# Side-chain recognition in a minibinder against a lysophospholipase L1-like esterase

The target is a lysophospholipase L1-like esterase from Cytophagales, possibly a single domain of the full protein. Its binding site spans helices and loops, mixing aromatic and aliphatic surfaces with polar groups.

Target sequence: MKLYQIAVLFCMLACGGSQSPGPSASAGPETPDERSKPHYLALGDSYTIGQSVAPDERWPVILADELKKAGKPIATPQIIARTGWTTRNLLDALEQSPAEGTFDLVSLLIGVNNQYQGRNKEEYRVEFRQLLQKSIAYAGDDAGNVFVLSIPDWGVTAMGEGNRDHIAAEIDSFNAIGKDECDKLKVVFIDITGISRTALNDPSMIAGDQLHFSGKMYRLWVNEALSRVKQLF

Starting sequence of the 75-residue minibinder: VDLTADELRTMIVNTRRALERGSAPPQSPFGGEEDLEDVETAEEGSPDNREFVRSLGEQLLRHLRAMLAKRLAEQ

Computed backbone of the complex, before any changes:
Amino acid sequence: MKLYQIAVLFCMLACGGSQSPGPSASAGPETPDERSKPHYLALGDSYTIGQSVAPDERWPVILADELKKAGKPIATPQIIARTGWTTRNLLDALEQSPAEGTFDLVSLLIGVNNQYQGRNKEEYRVEFRQLLQKSIAYAGDDAGNVFVLSIPDWGVTAMGEGNRDHIAAEIDSFNAIGKDECDKLKVVFIDITGISRTALNDPSMIAGDQLHFSGKMYRLWVNEALSRVKQLF
Amino acid sequence: VDLTADELRTMIVNTRRALERGSAPPQSPFGGEEDLEDVETAEEGSPDNREFVRSLGEQLLRHLRAMLAKRLAEQ
């Protein structure tokens, strides 16, 4: 197995466009307003870091804005996510650079890259459960403060076209595993997969890379999740 | 945000490399060898999973080339 170098990740921060996840270097002291709000940690991959959309179009950021409007203000989300991450990559990242402290709300959206890479479903089950357990720990050992979004069906994008039925079946299988593990641990599982499928033949729902979803689609996911999430913190 | 012609060219090169290695194609122009993952890891999947990965890379390459041609025609 080849060892990937940490230095490559630093070069990623220097690129223009949407490649700058800018995780911690731009964080100055937390303002008094941010300190007084509940804190939110969002864990995931390209769908969470918002590959190919503006930072204010990332669904965790949209969710925080909508929670504020709904009378449940929450701090700017801390996001630990990167395009291409599998369950293994996210586990390794949390092991190497864990988030500091505990959070009032934690979200997890992970697994599309396990499917995209053709990885084993029982591998996903084991690693997803480990991520749920880490998410619960980040939530102060309260599973009631954790939620999961289901994996969206990227088969509806132009890049999934030649494999649409296979991708759809595989996404359903991975989501069945995720839901089963969430049910066992009493974690809220929010199904946005059907919503993601409404992007079929609707270019406004797809980002410019023809693979990832647009901010418009992310808002639909937030609209689906909002009433449930309001009750979790 | 639409990919530039240069970003499309980078993705085409990296998708061809992924096909040669039997790994999943990259999802951004910035995901060099790091995003391709270890070929040995990809081979631990079932034969159907390896065929899916190959089919995906071939389709993505065709799509990226079409997108590049369209972008260049718009100049």

At the outset, binder helix 3 lays F52 and L56 against target Y116 and W154, and L60 and H63 against target M159. A binder loop carrying A24, P25 and Q27 also meets target Y116.

All structures and outcomes described here come from computation, not from measurement. Each round mutates the binder and is compared with the current lead, the best design so far.

## Round 1: E40P

Binder E40, a loop residue with no lasting target contact, becomes proline. Predicted binding is improved, and E40P is carried forward. P40 rests against target R119, while binder V39 replaces V53 as a partner of target Q117. Proline restricts the backbone and may hold the loop in a shape suited to this surface.

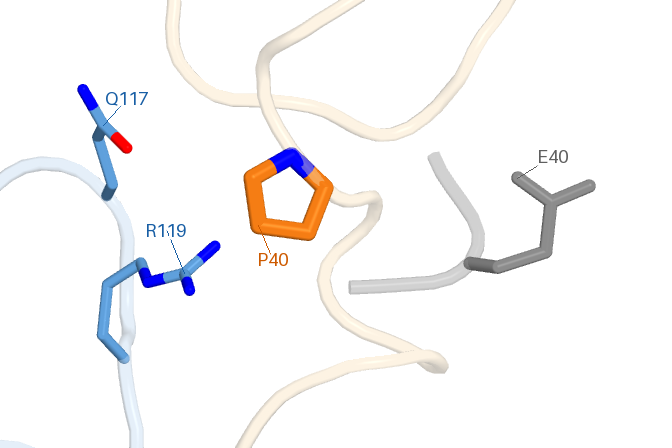
E40P near target Q117 and R119, with the old binder overlaid on the new pose, the old side chain gray, the new orange and target residues blue. Only one of the repeated predictions is pictured each time, with dashes for its possible hydrogen bonds; the text follows the consensus of the predictions, so the two can differ.

## Round 2: H63V

In helix 3, binder H63 lies against target M159 and is changed to valine. Predicted affinity increases greatly, making this the current lead. V63 contacts target A158, M159 and Q210, and binder M67 reaches target D209. Binder Q59 trades its hydrogen bond to the target G162 backbone for contact with M159. A compact, nonpolar side chain probably lets the helix seat more closely.

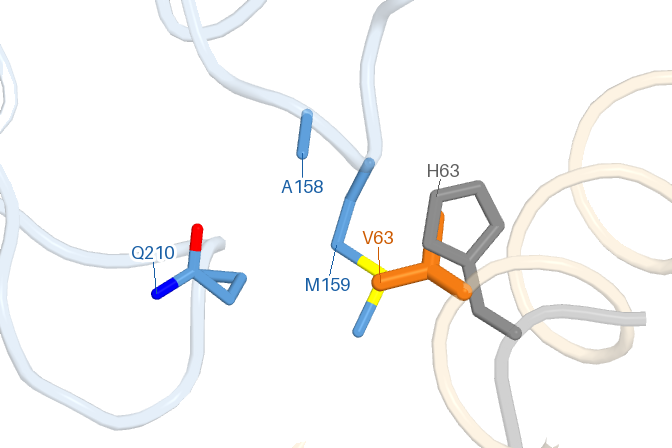
H63V beside target A158, M159 and Q210.

## Round 3: P25M and M67K

Binder loop residue P25, which touches target Y116 and hydrogen-bonds to it through the backbone, becomes methionine. M67, resting on target D209 and Q210 from helix 3, becomes lysine. The calculation strongly disfavors the pair and finds no reliable binding arrangement. Lost loop rigidity or lost nonpolar packing could be responsible, but the two cannot be separated.

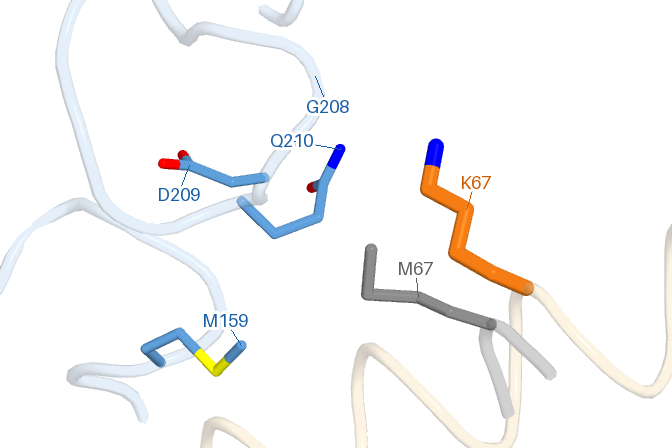
M67K, with the variant overlaid on the earlier pose, near target D209 and Q210.

## Round 4: F30E

Glutamate replaces binder F30, a loop residue that only grazes target Q51. Predicted binding is sharply reduced, and F30 stays. E30 finds no consistent partner, and the binder shifts on the target. So slight a lost contact hardly explains the result; the ring may instead support the loop's own structure.

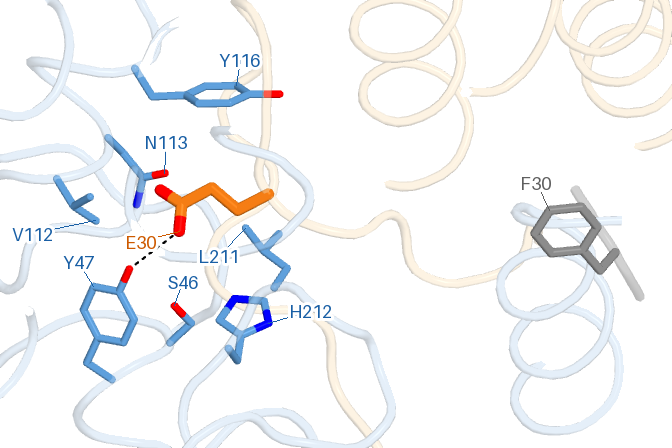
F30E, with the old binder overlaid on the new pose, near target N113, Y116, L211 and H212.

## Round 5: Q59A

Binder Q59 in helix 3 hydrogen-bonds to the backbone of target A158 and lies along M159 and E161. Shortening it to alanine causes a large decrease in predicted affinity, so glutamine is retained. No dependable pose emerges. A methyl group can neither reach as far nor form that bond, which suggests that Q59 helps position the helix.

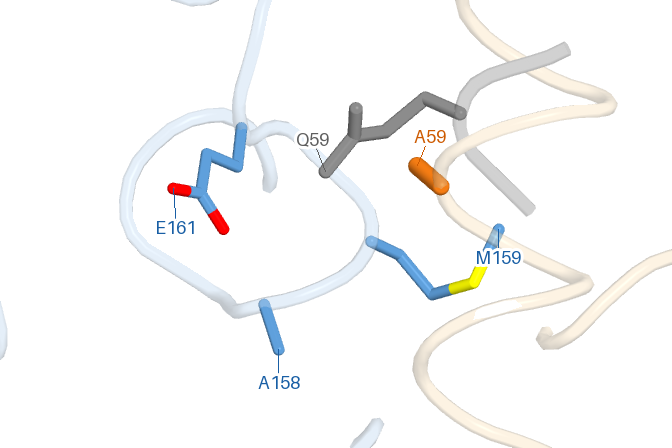
Q59A beside target A158, M159 and E161.

## Round 6: V1Y and Q27Y

Two binder loop residues become tyrosine. V1 shares a backbone hydrogen bond with target S52, while Q27 hydrogen-bonds to target N113 and H212 and touches Y116 and L211. Predicted binding is much reduced, and neither mutation is kept.

Y1 leans on target S52, while Y27 bonds to the target D209 backbone and contacts L211 and H212. The binder moves, and its P25 stops packing against target Y116. The rings may disturb the original polar anchoring, though neither is tested alone.

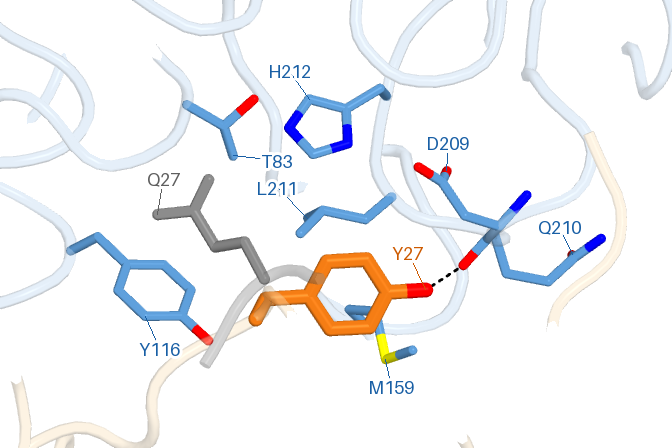
Q27Y among target Y116, D209, L211 and H212.

## Round 7: G31Q

Binder G31, in a loop and without a regular target partner, becomes glutamine. The calculation favors the mutation, which joins the current lead. Q31 just brushes target T83 and G84. The binder P26 backbone gains a hydrogen bond to target Y116, while binder Q27 loses its bond to target H212. The benefit may come from an adjusted loop conformation more than from direct contact.

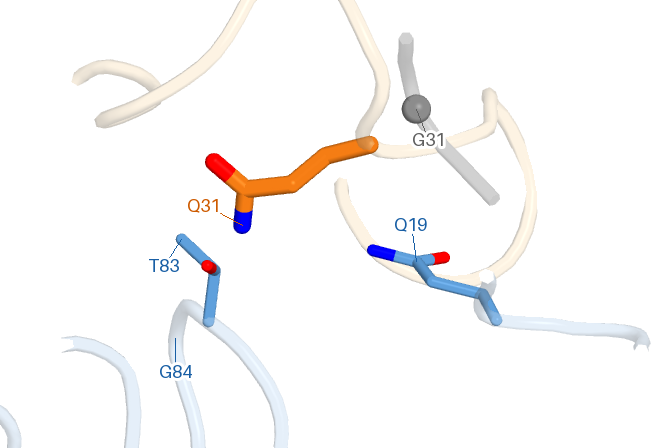
G31Q near target T83 and G84.

## Round 8: L60P

Proline takes the place of binder L60, which meets target M159 from helix 3. Predicted affinity decreases, and the mutation is dropped. P60 scarcely reaches M159, and binder L56 loses target Y116 and W154. New polar contacts from binder D38 to target R119 and from binder Q59 to target E161 do not compensate. Lacking a backbone NH, proline probably distorts the helix.

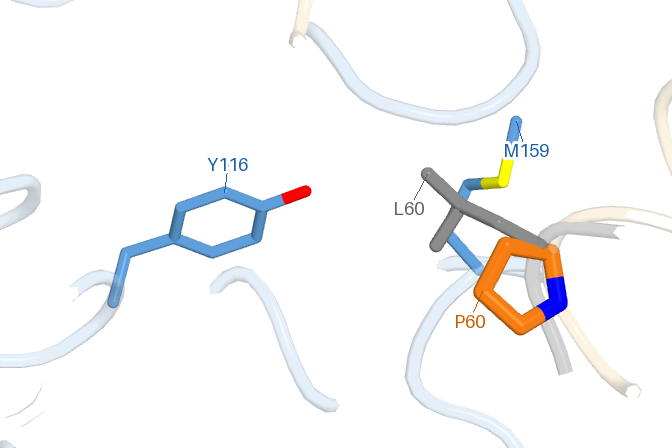
L60P with target Y116 and M159.

## Round 9: M67Y

Binder M67, lying against target D209 and Q210, is changed to tyrosine. This is heavily disfavored by the calculation, which cannot place the binder with confidence. Methionine stays; its flexible chain plausibly follows this target loop in a way that a broad, rigid ring cannot.

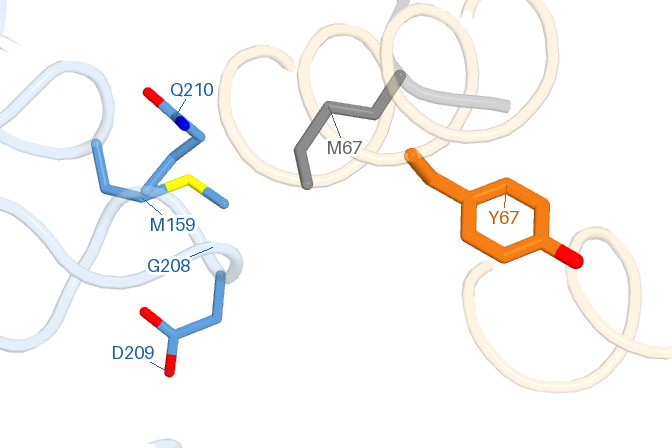
M67Y, with the variant overlaid on the earlier pose, beside target G208, D209 and Q210.

## Round 10: A24S

Binder loop residue A24 touches target Y116 and Q117 and is replaced by serine. Predicted binding is essentially unchanged, so alanine remains. S24 preserves these contacts and adds a hydrogen bond to the Y116 backbone. The cost of stripping water from the hydroxyl may cancel what the bond provides.

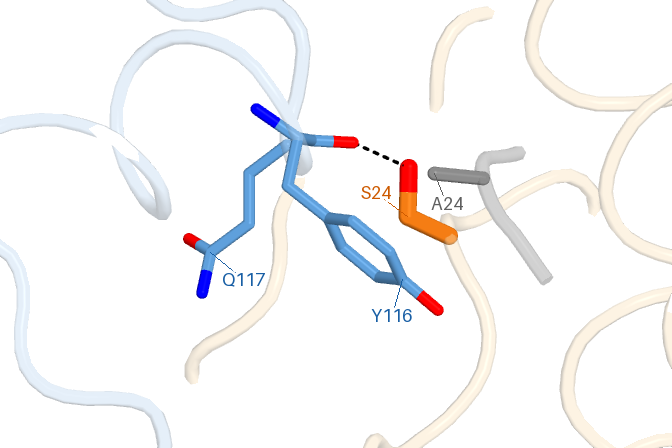
A24S against target Y116 and Q117.

## Round 11: L60M

Binder L60, in contact with target M159, now becomes methionine. Predicted affinity holds about level, and the current lead keeps leucine. M60 still meets M159, although binder P26 loses its bond to target Y116 and binder N49 disengages from target G118. Either nonpolar, helix-compatible side chain appears adequate here.

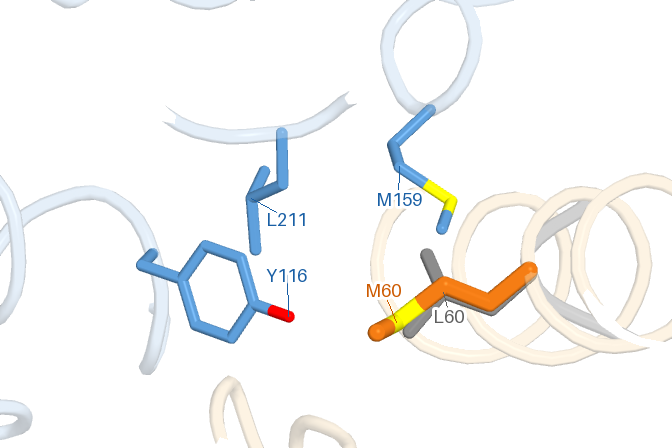
L60M near target Y116, M159 and L211.

## Round 12: F52T

From helix 3, binder F52 nestles among target Y116, W154, N163, H166 and I167. With threonine in its place, predicted binding is reduced, and the mutation is set aside. T52 retains only H166, and farther along the helix binder L64 loses target M159. Threonine seems too small to cover this largely aromatic patch.

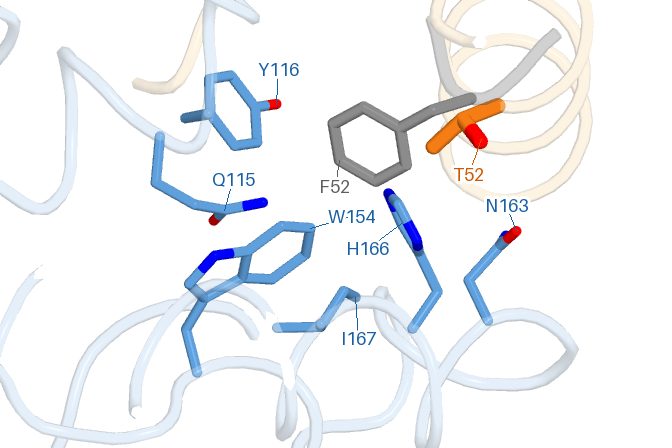
F52T among target Y116, W154, N163, H166 and I167.

## Round 13: F52H

The same binder phenylalanine, with its broad contact around target W154, becomes histidine. The calculation disfavors the exchange, leaving F52 in place. H52 touches W154 and hydrogen-bonds to the target Y116 backbone, while binder P40 loses target R119. A smaller, polar ring apparently cannot replace the phenyl group's packing, even with an added bond.

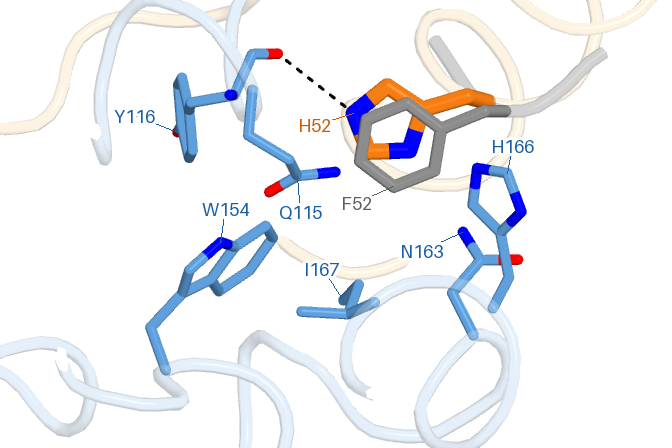
F52H with target Y116, W154 and H166.

## Round 14: G45L and L60M

Binder G45, a loop residue with no persistent target contact, becomes leucine, and L60, against target M159, becomes methionine. Predicted affinity increases, and both mutations enter the current lead.

L45 settles on target G118, and M60 maintains contact with target M159. The binder backbone gains a hydrogen bond from D38 to target R119 and loses that from P26 to target Y116. Because L60M alone is neutral in round 11, G45L is the likelier source of the gain, perhaps by covering the exposed backbone at the target glycine.

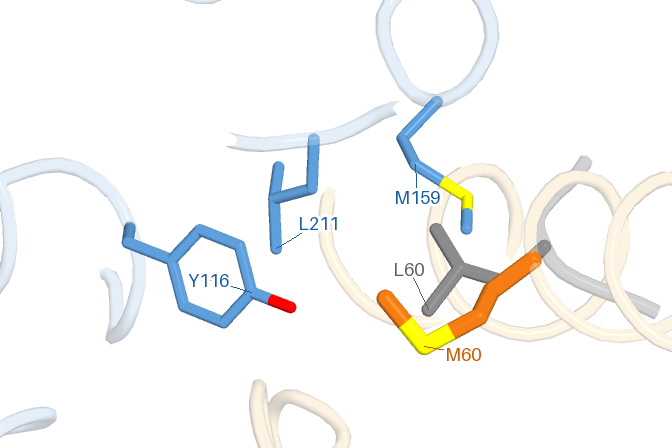
L60M beside target Y116, M159 and L211.

## Round 15: P40D

Binder P40, now resting on target Q117 and R119, is changed to aspartate. Predicted binding is reduced, so proline stays. D40 forms a salt bridge with R119, but the backbone of binder D38 loses its bond to that arginine. The charge pair is probably worth less than proline's packing and backbone restraint, consistent with proline also outranking glutamate.

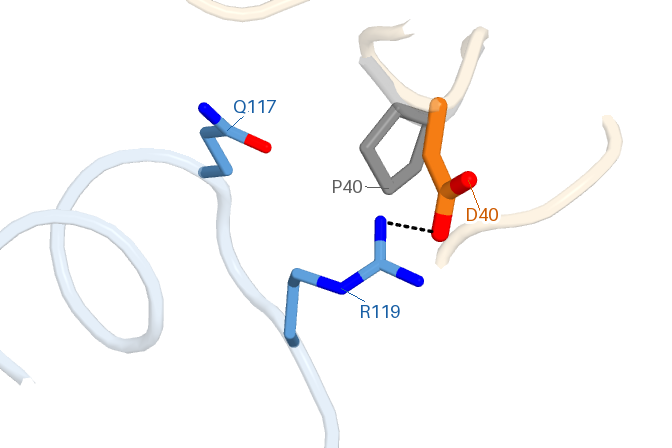
P40D next to target Q117 and R119.

## Round 16: A24L and F30S

Leucine replaces binder A24, which contacts target Y116 and Q117, and serine replaces F30, which skims target Q51. The pair is disfavored by the calculation and is not kept.

L24 keeps alanine's partners, while S30 has no stable one. Binder E34 reaches target L3, but binder P25 loses its packing against target Y116, and binder D38 and P40 lose contacts with target R119. Crowding at position 24 or removal of the ring at 30 could each unsettle the loops.

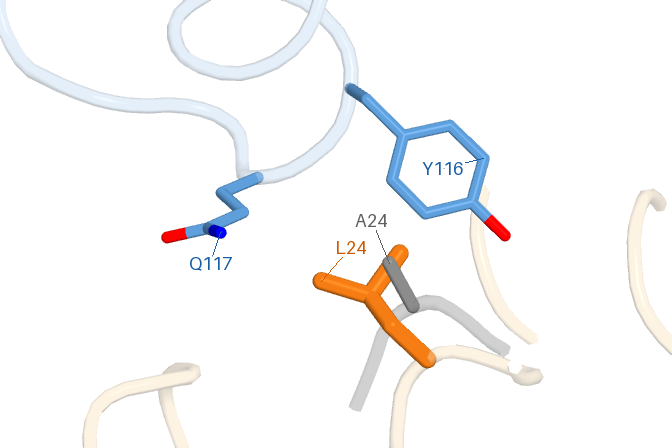
A24L beside target Y116 and Q117.

## Round 17: S28R and F52N

Binder loop residue S28, in faint contact with target Q51 and T83, becomes arginine, while F52 in the aromatic patch becomes asparagine. Predicted affinity decreases, and the current lead stands.

R28 lies against Q51 and T83 but brings its positive charge near target R82. N52 touches and hydrogen-bonds to target H166 alone, and binder Q27 regains its bond to target H212. Lost aromatic packing would fit the other F52 variants, though charge repulsion may also contribute.

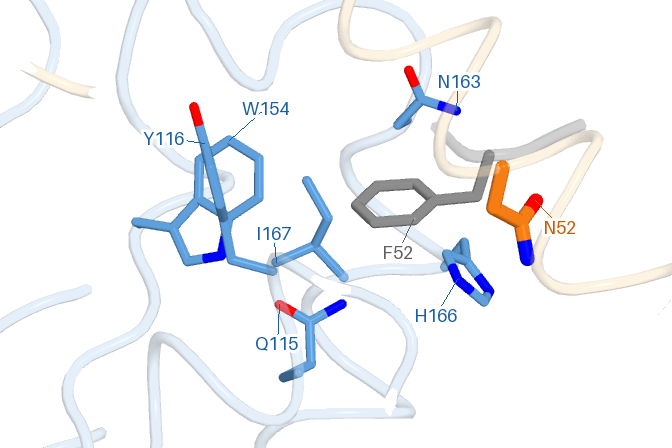
F52N among target Y116, W154, N163 and H166.

## The resulting design

The best design overall is that of round 14, carrying G31Q, E40P, G45L, L60M and H63V. Its predicted binding is greatly improved over the start, and its interface is modelled with confidence.

Final sequence: VDLTADELRTMIVNTRRALERGSAPPQSPFQGEEDLEDVPTAEELSPDNREFVRSLGEQMLRVLRAMLAKRLAEQ

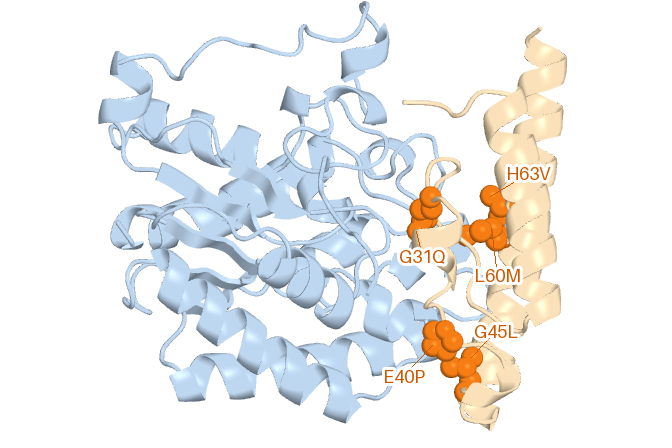
The whole final complex, with the target pale blue, the binder pale orange and side chains that differ from the start as orange spheres.

## What this target wants from a binder

The predictions favor an unbroken, largely nonpolar face on binder helix 3. Phenylalanine at 52, alongside L56, covers target Y116 and W154. Around target M159, the preferred binder residues are a hydrogen-bonding glutamine at 59, leucine or methionine at 60 and a compact valine at 63, with a flexible methionine at 67 reaching target D209 and Q210.

In the binder loops, the calculation favors proline at 40 against target Q117 and R119, glutamine at 31, phenylalanine at 30 and probably leucine at 45. Alanine or serine serves at 24. Binder V1, P25 and Q27 supply hydrogen bonds that appear worth preserving, although each is mutated only as part of a pair.

The predictions argue against proline at binder position 60, smaller or polar residues at 52, truncation at 59, tyrosine at 67 and acidic residues at 30 or 40. Across these variants, a new hydrogen bond or salt bridge tends not to improve predicted binding when close packing is lost with it.